The site on this DUF309 domain-containing protein from Bacillaceae poses a mixed chemical problem. Along one helix, hydrophobic side chains lie right beside acidic ones, so a binder has to cover a greasy surface while accommodating carboxylates that are costly to take out of water.

The binder is a 116-residue nanobody (VHH). All structures and effects on binding described here are computational predictions, not laboratory measurements.

Target sequence: MCNLYPMSYYEFFISFNEGDYYTCHDLLEEIWLTDRQNLFIKGLLHLSVALYHYSYGNVKGARAMLLSSHTYLSNYEGVYWGIAVPEVVDYIDVCLTIISQLSAEEDCKDWDELPEFPRLYLNIRGEGEIF

Starting design: QLQLVESGGGLVQAGGSLRLSCTASGSYKMMGWFRQGPGKEREFVAIIFAKRGSTYYADSVKGRFTISRDNAKNTLYLQMNSLKSEDTAVYYCAATSPSGGYPAVWGKGTRVTVSS

The predicted pose of the binder on its target:
């Protein structure tokens, strides 16, 4: 039986769940370059970039990418490519809420003083699953 | 303007339970609990969304804490079970407006002390 999705997409889930957001960027970019109009992949790419930038203190970059990811992924109301997309959008709102306690002056704050984001774990779901 | 009032903090023995409440004076997109322990940064505890009722928990509280709300009273609850000394903190209620404004609105906090 052939895989339902590109191998890079399955590898993305593994890397994402391990917190390796830099690798997530590379894997999703590989997919995105072959389908540049895919707002879903672009949204996941921006989320991965945001989480990576936040991990080393780039709050301004993380905020911008979280907002753009939110915009792209908000076009999806259900399970798409095995992800319950509204749950990811909710997660982005959690991250943005956490960042909102920081002033705009703290965009380049010392990275070891930043509040941590909760971990998001992604598992492939069957299309049409209720959530 | 949205305002948040917390209550329910106190002293409790390890292994015990406590329920926090937070009443909101207006509409919100999501509400949640954050906490700040002695000498620590403020950390996420739990969030619930008004529309879908989706919940998010910090790994350190999963399985022990339950966030819920009473829509009729516009009140958020945090049921804390199996309390540990590391749960000692000031607990803050937070909410975002329906438009998704960032920054969030914060309560003044309620203190929870867990004795061994």
């Amino acid at each position: 039986m052939c895989n339902l999705y590109p191998m890079s997409y399955y590898e993305f889930f593994i890397s994402f769940n391990e917190g390796d957001y830099y690798t997530c960027h590379d894997l999703l970019e590989e997919i995105w370059l072959t389908d540049r109009q895919n707002l879903f992949i672009k949204g996941l790419l921006h989320l991965s970039v945001a989480l990576y930038h936040y991990s080393y203190g780039n709050v301004k970059g993380a905020r911008a990418m979280l907002l753009s990811s939110h915009t792209y992924l908000s076009n999806y109301e259900g399970v798409y490519w095995g992800i319950a997309v509204p749950e990811v959008v909710d997660y982005i709102d959690v991250c943005l809420t956490i960042i909102s306690q920081l002033s705009a002056e703290e965009d380049c704050k010392d990275w070891d003083e930043l509040p941590e984001f909760p971990r998001l774990y992604l598992n492939i779901r069957g299309e049409g699953e209720i959530f | 303007q949205l305002q948040l009032v917390e209550s329910g903090g106190g002293l409790v023995q390890a292994g015990g339970s406590l329920r926090l409440s937070c009443t909101a004076s207006g509409s919100y997109k999501m509400m949640g609990w954050f906490r700040q322990g002695p000498g620590k940064e403020r950390e996420f505890v739990a969030i619930i969304f008004a529309k879908r009722g989706s919940t998010y928990y910090a790994d350190s509280v999963k399985g022990r804490f339950t966030i819920s709300r009473d829509n009729a009273k516009n009140t958020l609850y945090l049921q804390m079970n199996s309390l540990k000394s590391e749960d000692t903190a000031v607990y803050y209620c937070a909410a975002t407006s329906p438009s998704g404004g960032y920054p969030a609105v914060w309560g003044k906090g309620t203190r929870v002390t867990v004795s061994s």

Numbering is sequential along each chain and follows no antibody scheme. Each step tests a mutation against the reference, meaning the best design so far, beginning with the starting design.

## Step 1: R52G

R52G is predicted to make a worse binder. In the reference, binder R52 lies against target P86 and forms a salt bridge with target D90. With glycine, the nanobody has no reliable bound position. Losing the charge pair is a likely cause, and a more flexible backbone may add to the cost.

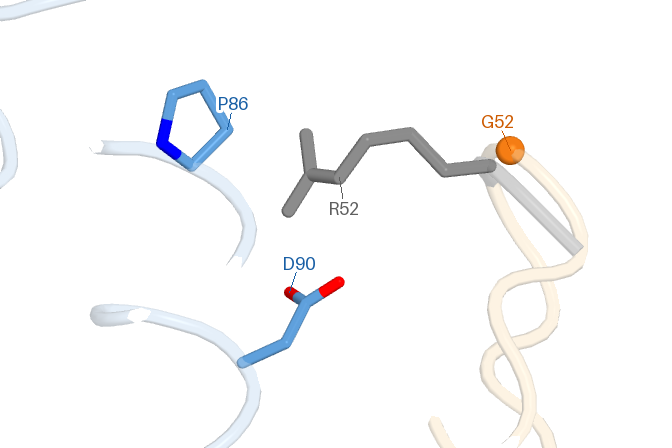
R52G laid onto the reference pose near target P86 and D90, with the old side chain gray, the new residue orange and target residues blue. The close-ups each come from a single predicted structure, whose polar contacts are dashed; a bond that most other predictions lack is treated as absent in the text.

## Step 2: Y56K

Should Y56K be made, recognition of the target is expected to deteriorate. Binder Y56 rests on target Y91 and V94, whereas the lysine variant cannot be placed with confidence. A flexible, charged chain is presumably a poor substitute for a flat ring on this largely nonpolar patch.

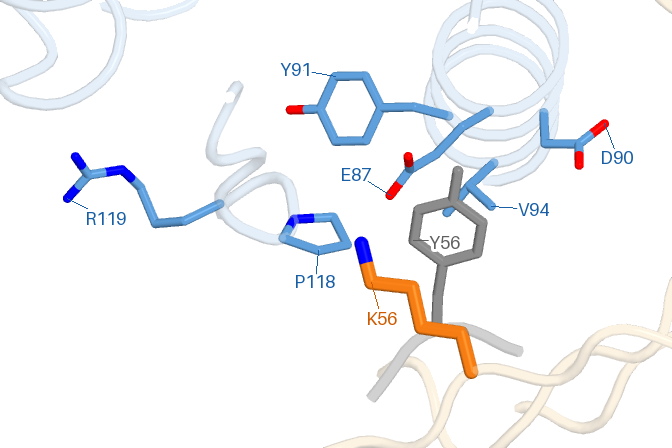
Y56K with target E87, D90, Y91, V94, P118 and R119.

## Step 3: I47Y

What I47Y does to predicted binding is reduce it. Binder I47 meets target V94 in a simple hydrophobic contact, and no dependable complex emerges with tyrosine. The longer, rigid side chain may not fit the space that isoleucine occupies.

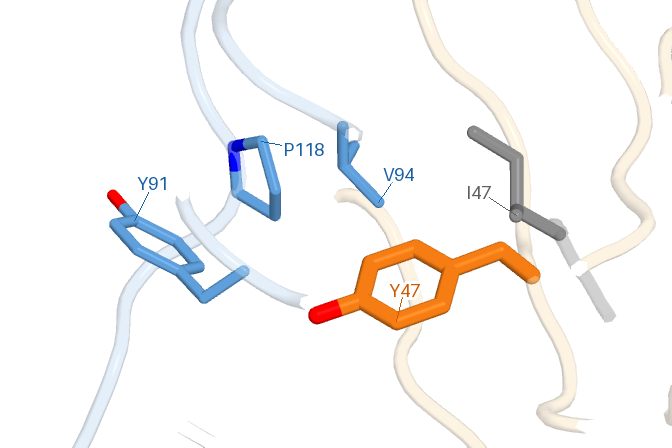
I47Y with target Y91, V94 and P118.

## Step 4: M30R

Once M30R is made, the binder is predicted to grip the target more loosely than the reference does. Binder M30 lies across target D93 and T97. Arginine might seem a natural partner for the aspartate, yet the variant's placement is uncertain. Binder K29 already pairs with D93, so another positive charge may add little while spoiling nonpolar packing.

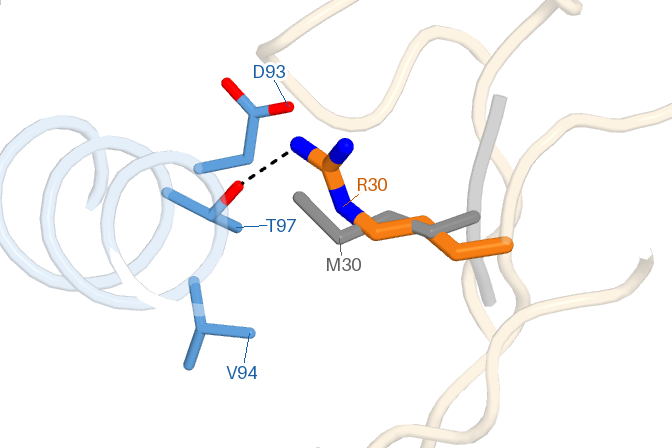
M30R with target D93, V94 and T97.

## Step 5: Y56M

Against the reference, Y56M loses on predicted affinity. Methionine could in principle cover target Y91 and V94 as the tyrosine does, but it yields no convincing bound arrangement. Together with Y56K, this suggests that hydrophobicity alone is insufficient and that the tyrosine's shape matters.

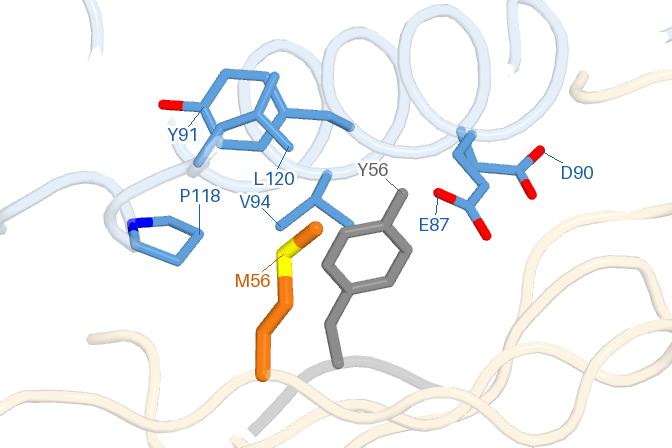
Y56M with target E87, D90, Y91, V94, P118 and L120.

## Step 6: F49N

The prediction for F49N is a worse binder. Binder F49 sits against target D90 and V94, and with asparagine the binding mode is unresolved. A small polar amide probably cannot replace the nonpolar surface that the ring supplies.

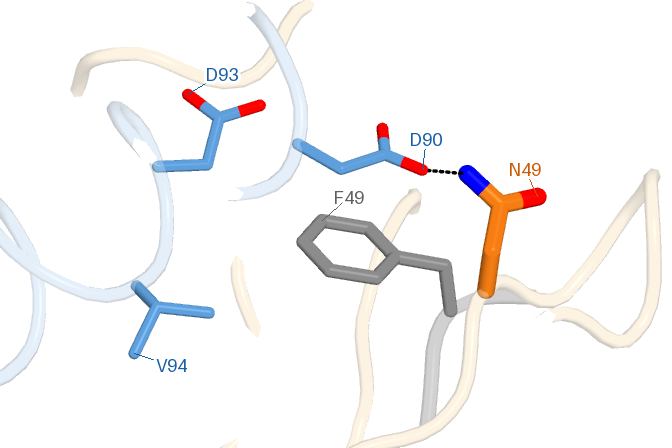
F49N with target D90, D93 and V94.

## Step 7: M30K

Should M30K be made, modelled recognition of the target deteriorates. Lysine replaces the methionine that covers target D93 and T97 and, like arginine, leaves no trustworthy pose. The shared result suggests that positive charge is unwelcome at binder position 30 despite the nearby acid.

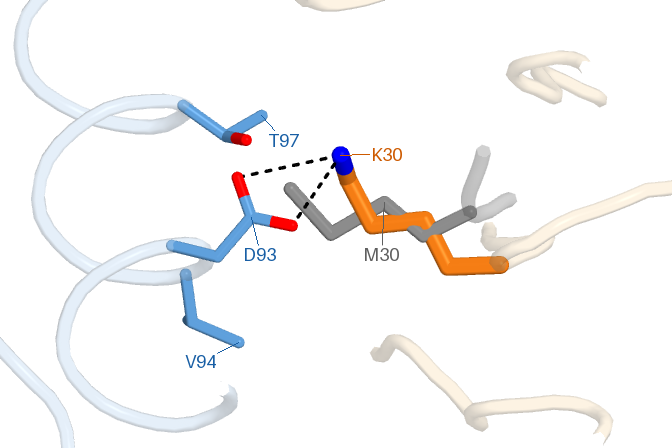
M30K with target D93, V94 and T97.

## Step 8: A50L

What A50L does to computed binding is essentially nothing. Neither alanine nor leucine at binder position 50 keeps in contact with the target, so the added bulk apparently has nothing to work on. The starting design remains the reference.

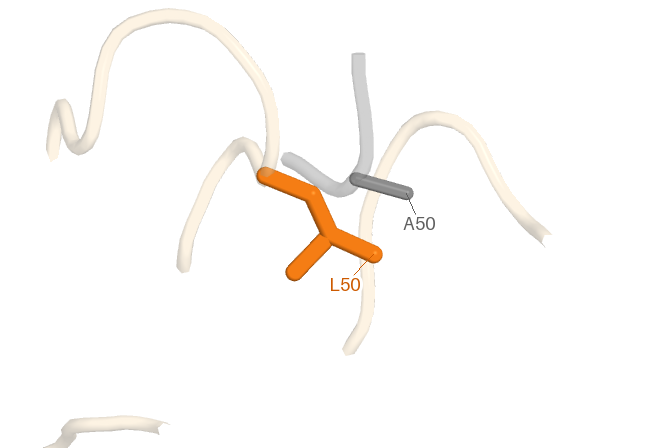
A50L, with no target residue close enough to be drawn.

## Step 9: I47L

With I47L in place, the binder is expected to hold the target more loosely. Leucine matches isoleucine in size and differs in where it branches, yet a defined contact with target V94 gives way to an uncertain complex. Taken with I47Y, this points to a need for a particular shape, perhaps because branching at the beta carbon also suits the nanobody's strand.

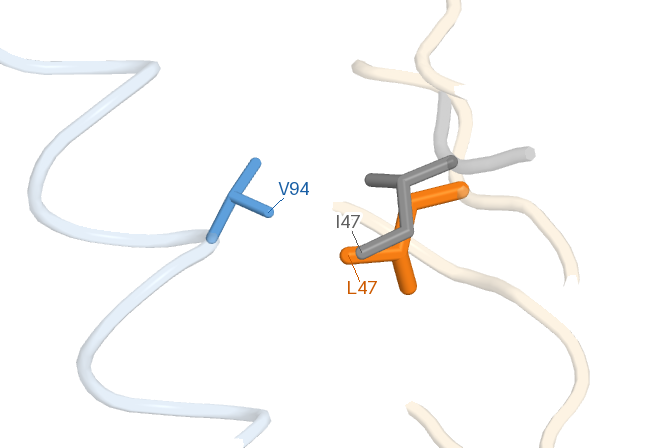
I47L with target V94.

## Step 10: A104P

Against the reference, A104P wins on predicted affinity by a wide margin. Binder A104 has no lasting contact with the target, while proline settles against target T97. Proline also restricts the backbone and may hold the loop carrying binder Y102 in a shape suited to binding, which could explain so large a gain from so modest a contact. A104P is carried forward in the new reference.

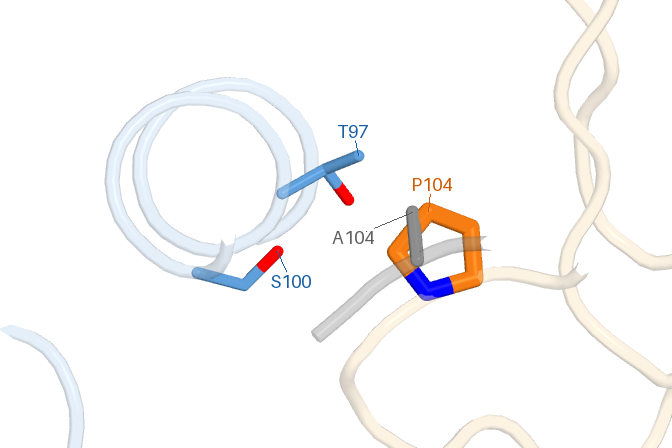
A104P with target T97 and S100.

## Step 11: Y102W

Y102W is computed to be a worse binder. In the current reference, binder Y102 hydrogen-bonds to target D93 and leans on target L96 and T97. Tryptophan spreads over target D93, L96, T97 and S100 but lacks the hydrogen bond. Elsewhere, binder R42 gains contact with target Q101, and binder P104 loses its contact with T97. The broader coverage apparently does not repay these losses.

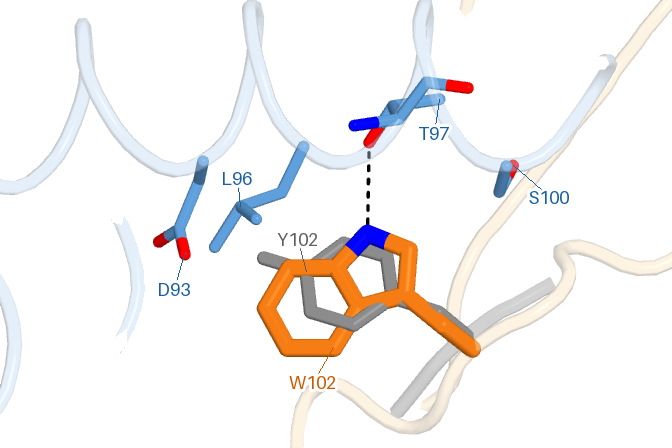
Y102W with target D93, L96, T97 and S100.

## Step 12: F49I

Should F49I be made, recognition is predicted to improve. Binder F49 now touches target D90, D93 and V94, whereas isoleucine touches only D90. However, binder M30 reaches V94 in this variant, and binder D59 gains packing and a backbone hydrogen bond with target E116. A smaller side chain that stays hydrophobic, unlike asparagine, may let the surrounding surface seat better. F49I joins A104P in the reference.

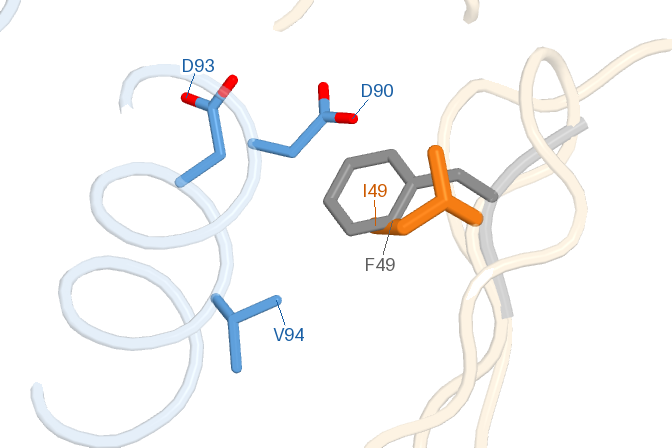
F49I with target D90, D93 and V94.

## Step 13: T96V

T96V does essentially nothing to predicted binding. Binder T96 only grazes target T97, as does the similarly shaped valine. The contacts between binder D59 and target E116 disappear at no evident cost, which suggests that they are not the main source of the gain from F49I. The reference keeps threonine.

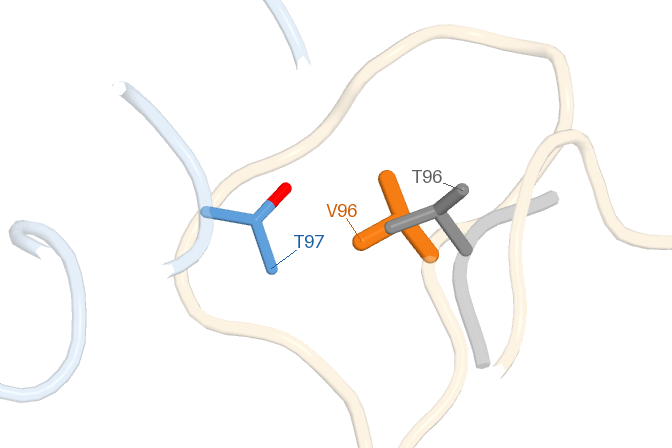
Binder mutation T96V with target T97.

## Step 14: Y102D

Once Y102D is made, the modelled grip is looser than that of the reference. The tyrosine's hydrogen bond to target D93 and its packing against target L96 and T97 vanish, and aspartate makes no stable contact in their place. Binder D59 also parts from target E116. Aspartate is probably too short and may be repelled by D93. Both replacements tried here lose the hydrogen bond, consistent with a role for the tyrosine hydroxyl.

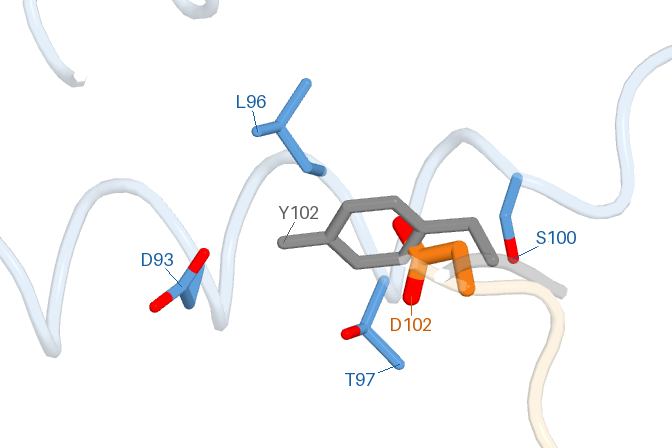
Y102D with target D93, L96, T97 and S100.

## Step 15: R52K

Against the reference, R52K loses heavily on predicted affinity. Arginine packs against target P86 and forms the salt bridge with target D90, while lysine merely brushes target P86, D90 and F131. Binder D59 also stops packing against target E116. Since the charge is unchanged, the likely requirement is arginine's longer reach and flat guanidinium group, which glycine lacks as well.

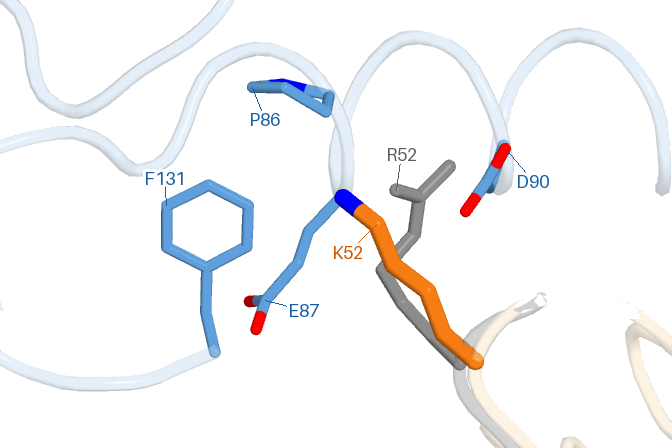
R52K with target P86, E87, D90 and F131.

## Step 16: M30L

M30L is predicted to make a better binder. Leucine covers target D93, V94 and T97 just as methionine does in the reference, so the contacts do not explain the gain. It stays nonpolar, unlike arginine and lysine, and may give up less freedom than methionine on binding. M30L is kept.

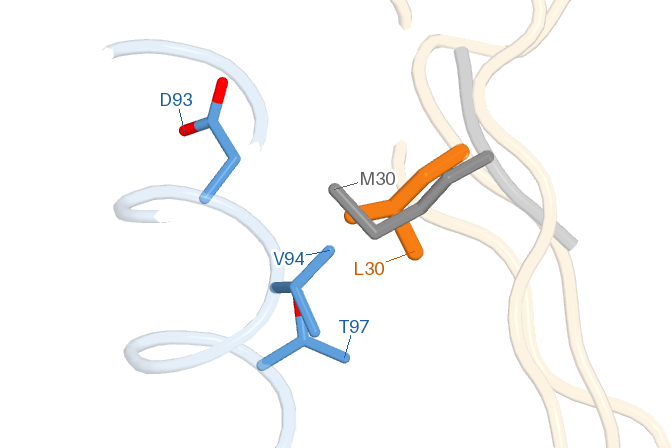
M30L with target D93, V94 and T97.

## The resulting design

The best design overall carries M30L, F49I and A104P. It is predicted to bind far better than the starting design, and its interface is modelled with confidence.

Final sequence: QLQLVESGGGLVQAGGSLRLSCTASGSYKLMGWFRQGPGKEREFVAIIIAKRGSTYYADSVKGRFTISRDNAKNTLYLQMNSLKSEDTAVYYCAATSPSGGYPPVWGKGTRVTVSS

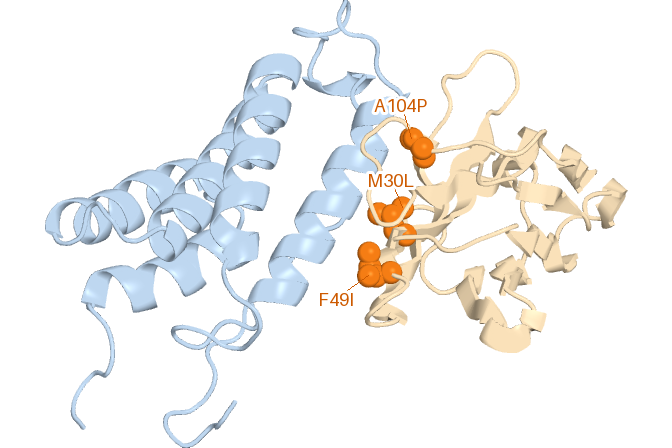
The whole final complex, with the target pale blue, the binder pale orange and the side chains changed by M30L, F49I and A104P as orange spheres.

## What this target wants

The predictions favor closely fitted nonpolar side chains around target V94, with polar partners for the acids beside it. On the binder, that means leucine at 30, isoleucine at 47 and tyrosine at 56, all touching V94, and a compact isoleucine at 49 against target D90. Arginine at binder position 52 pairs with D90, and tyrosine at 102 hydrogen-bonds to target D93. Proline is strongly favored at binder position 104. Its contact with target T97 is not evident in the final complex, so its value may lie in shaping the loop.

Other contacts remain untested. Binder K29 forms a salt bridge with target D93, binder F34 and F44 cover target I98, and binder R42 makes a backbone hydrogen bond with target Q101. Binder E41 and D59 sit near like charges on the target, E106 and E116 respectively, at unknown cost.

The predictions argue against positive charge at binder position 30, a small polar residue at 49, flexible chains in place of the ring at 56, and replacements at 102 that give up the hydrogen bond. They show little return from the changes tried at 50 and 96, which hardly engage the target. Even conservative swaps deserve caution: I47L and R52K both weaken predicted binding, suggesting that this site depends on side-chain shape as well as chemical class.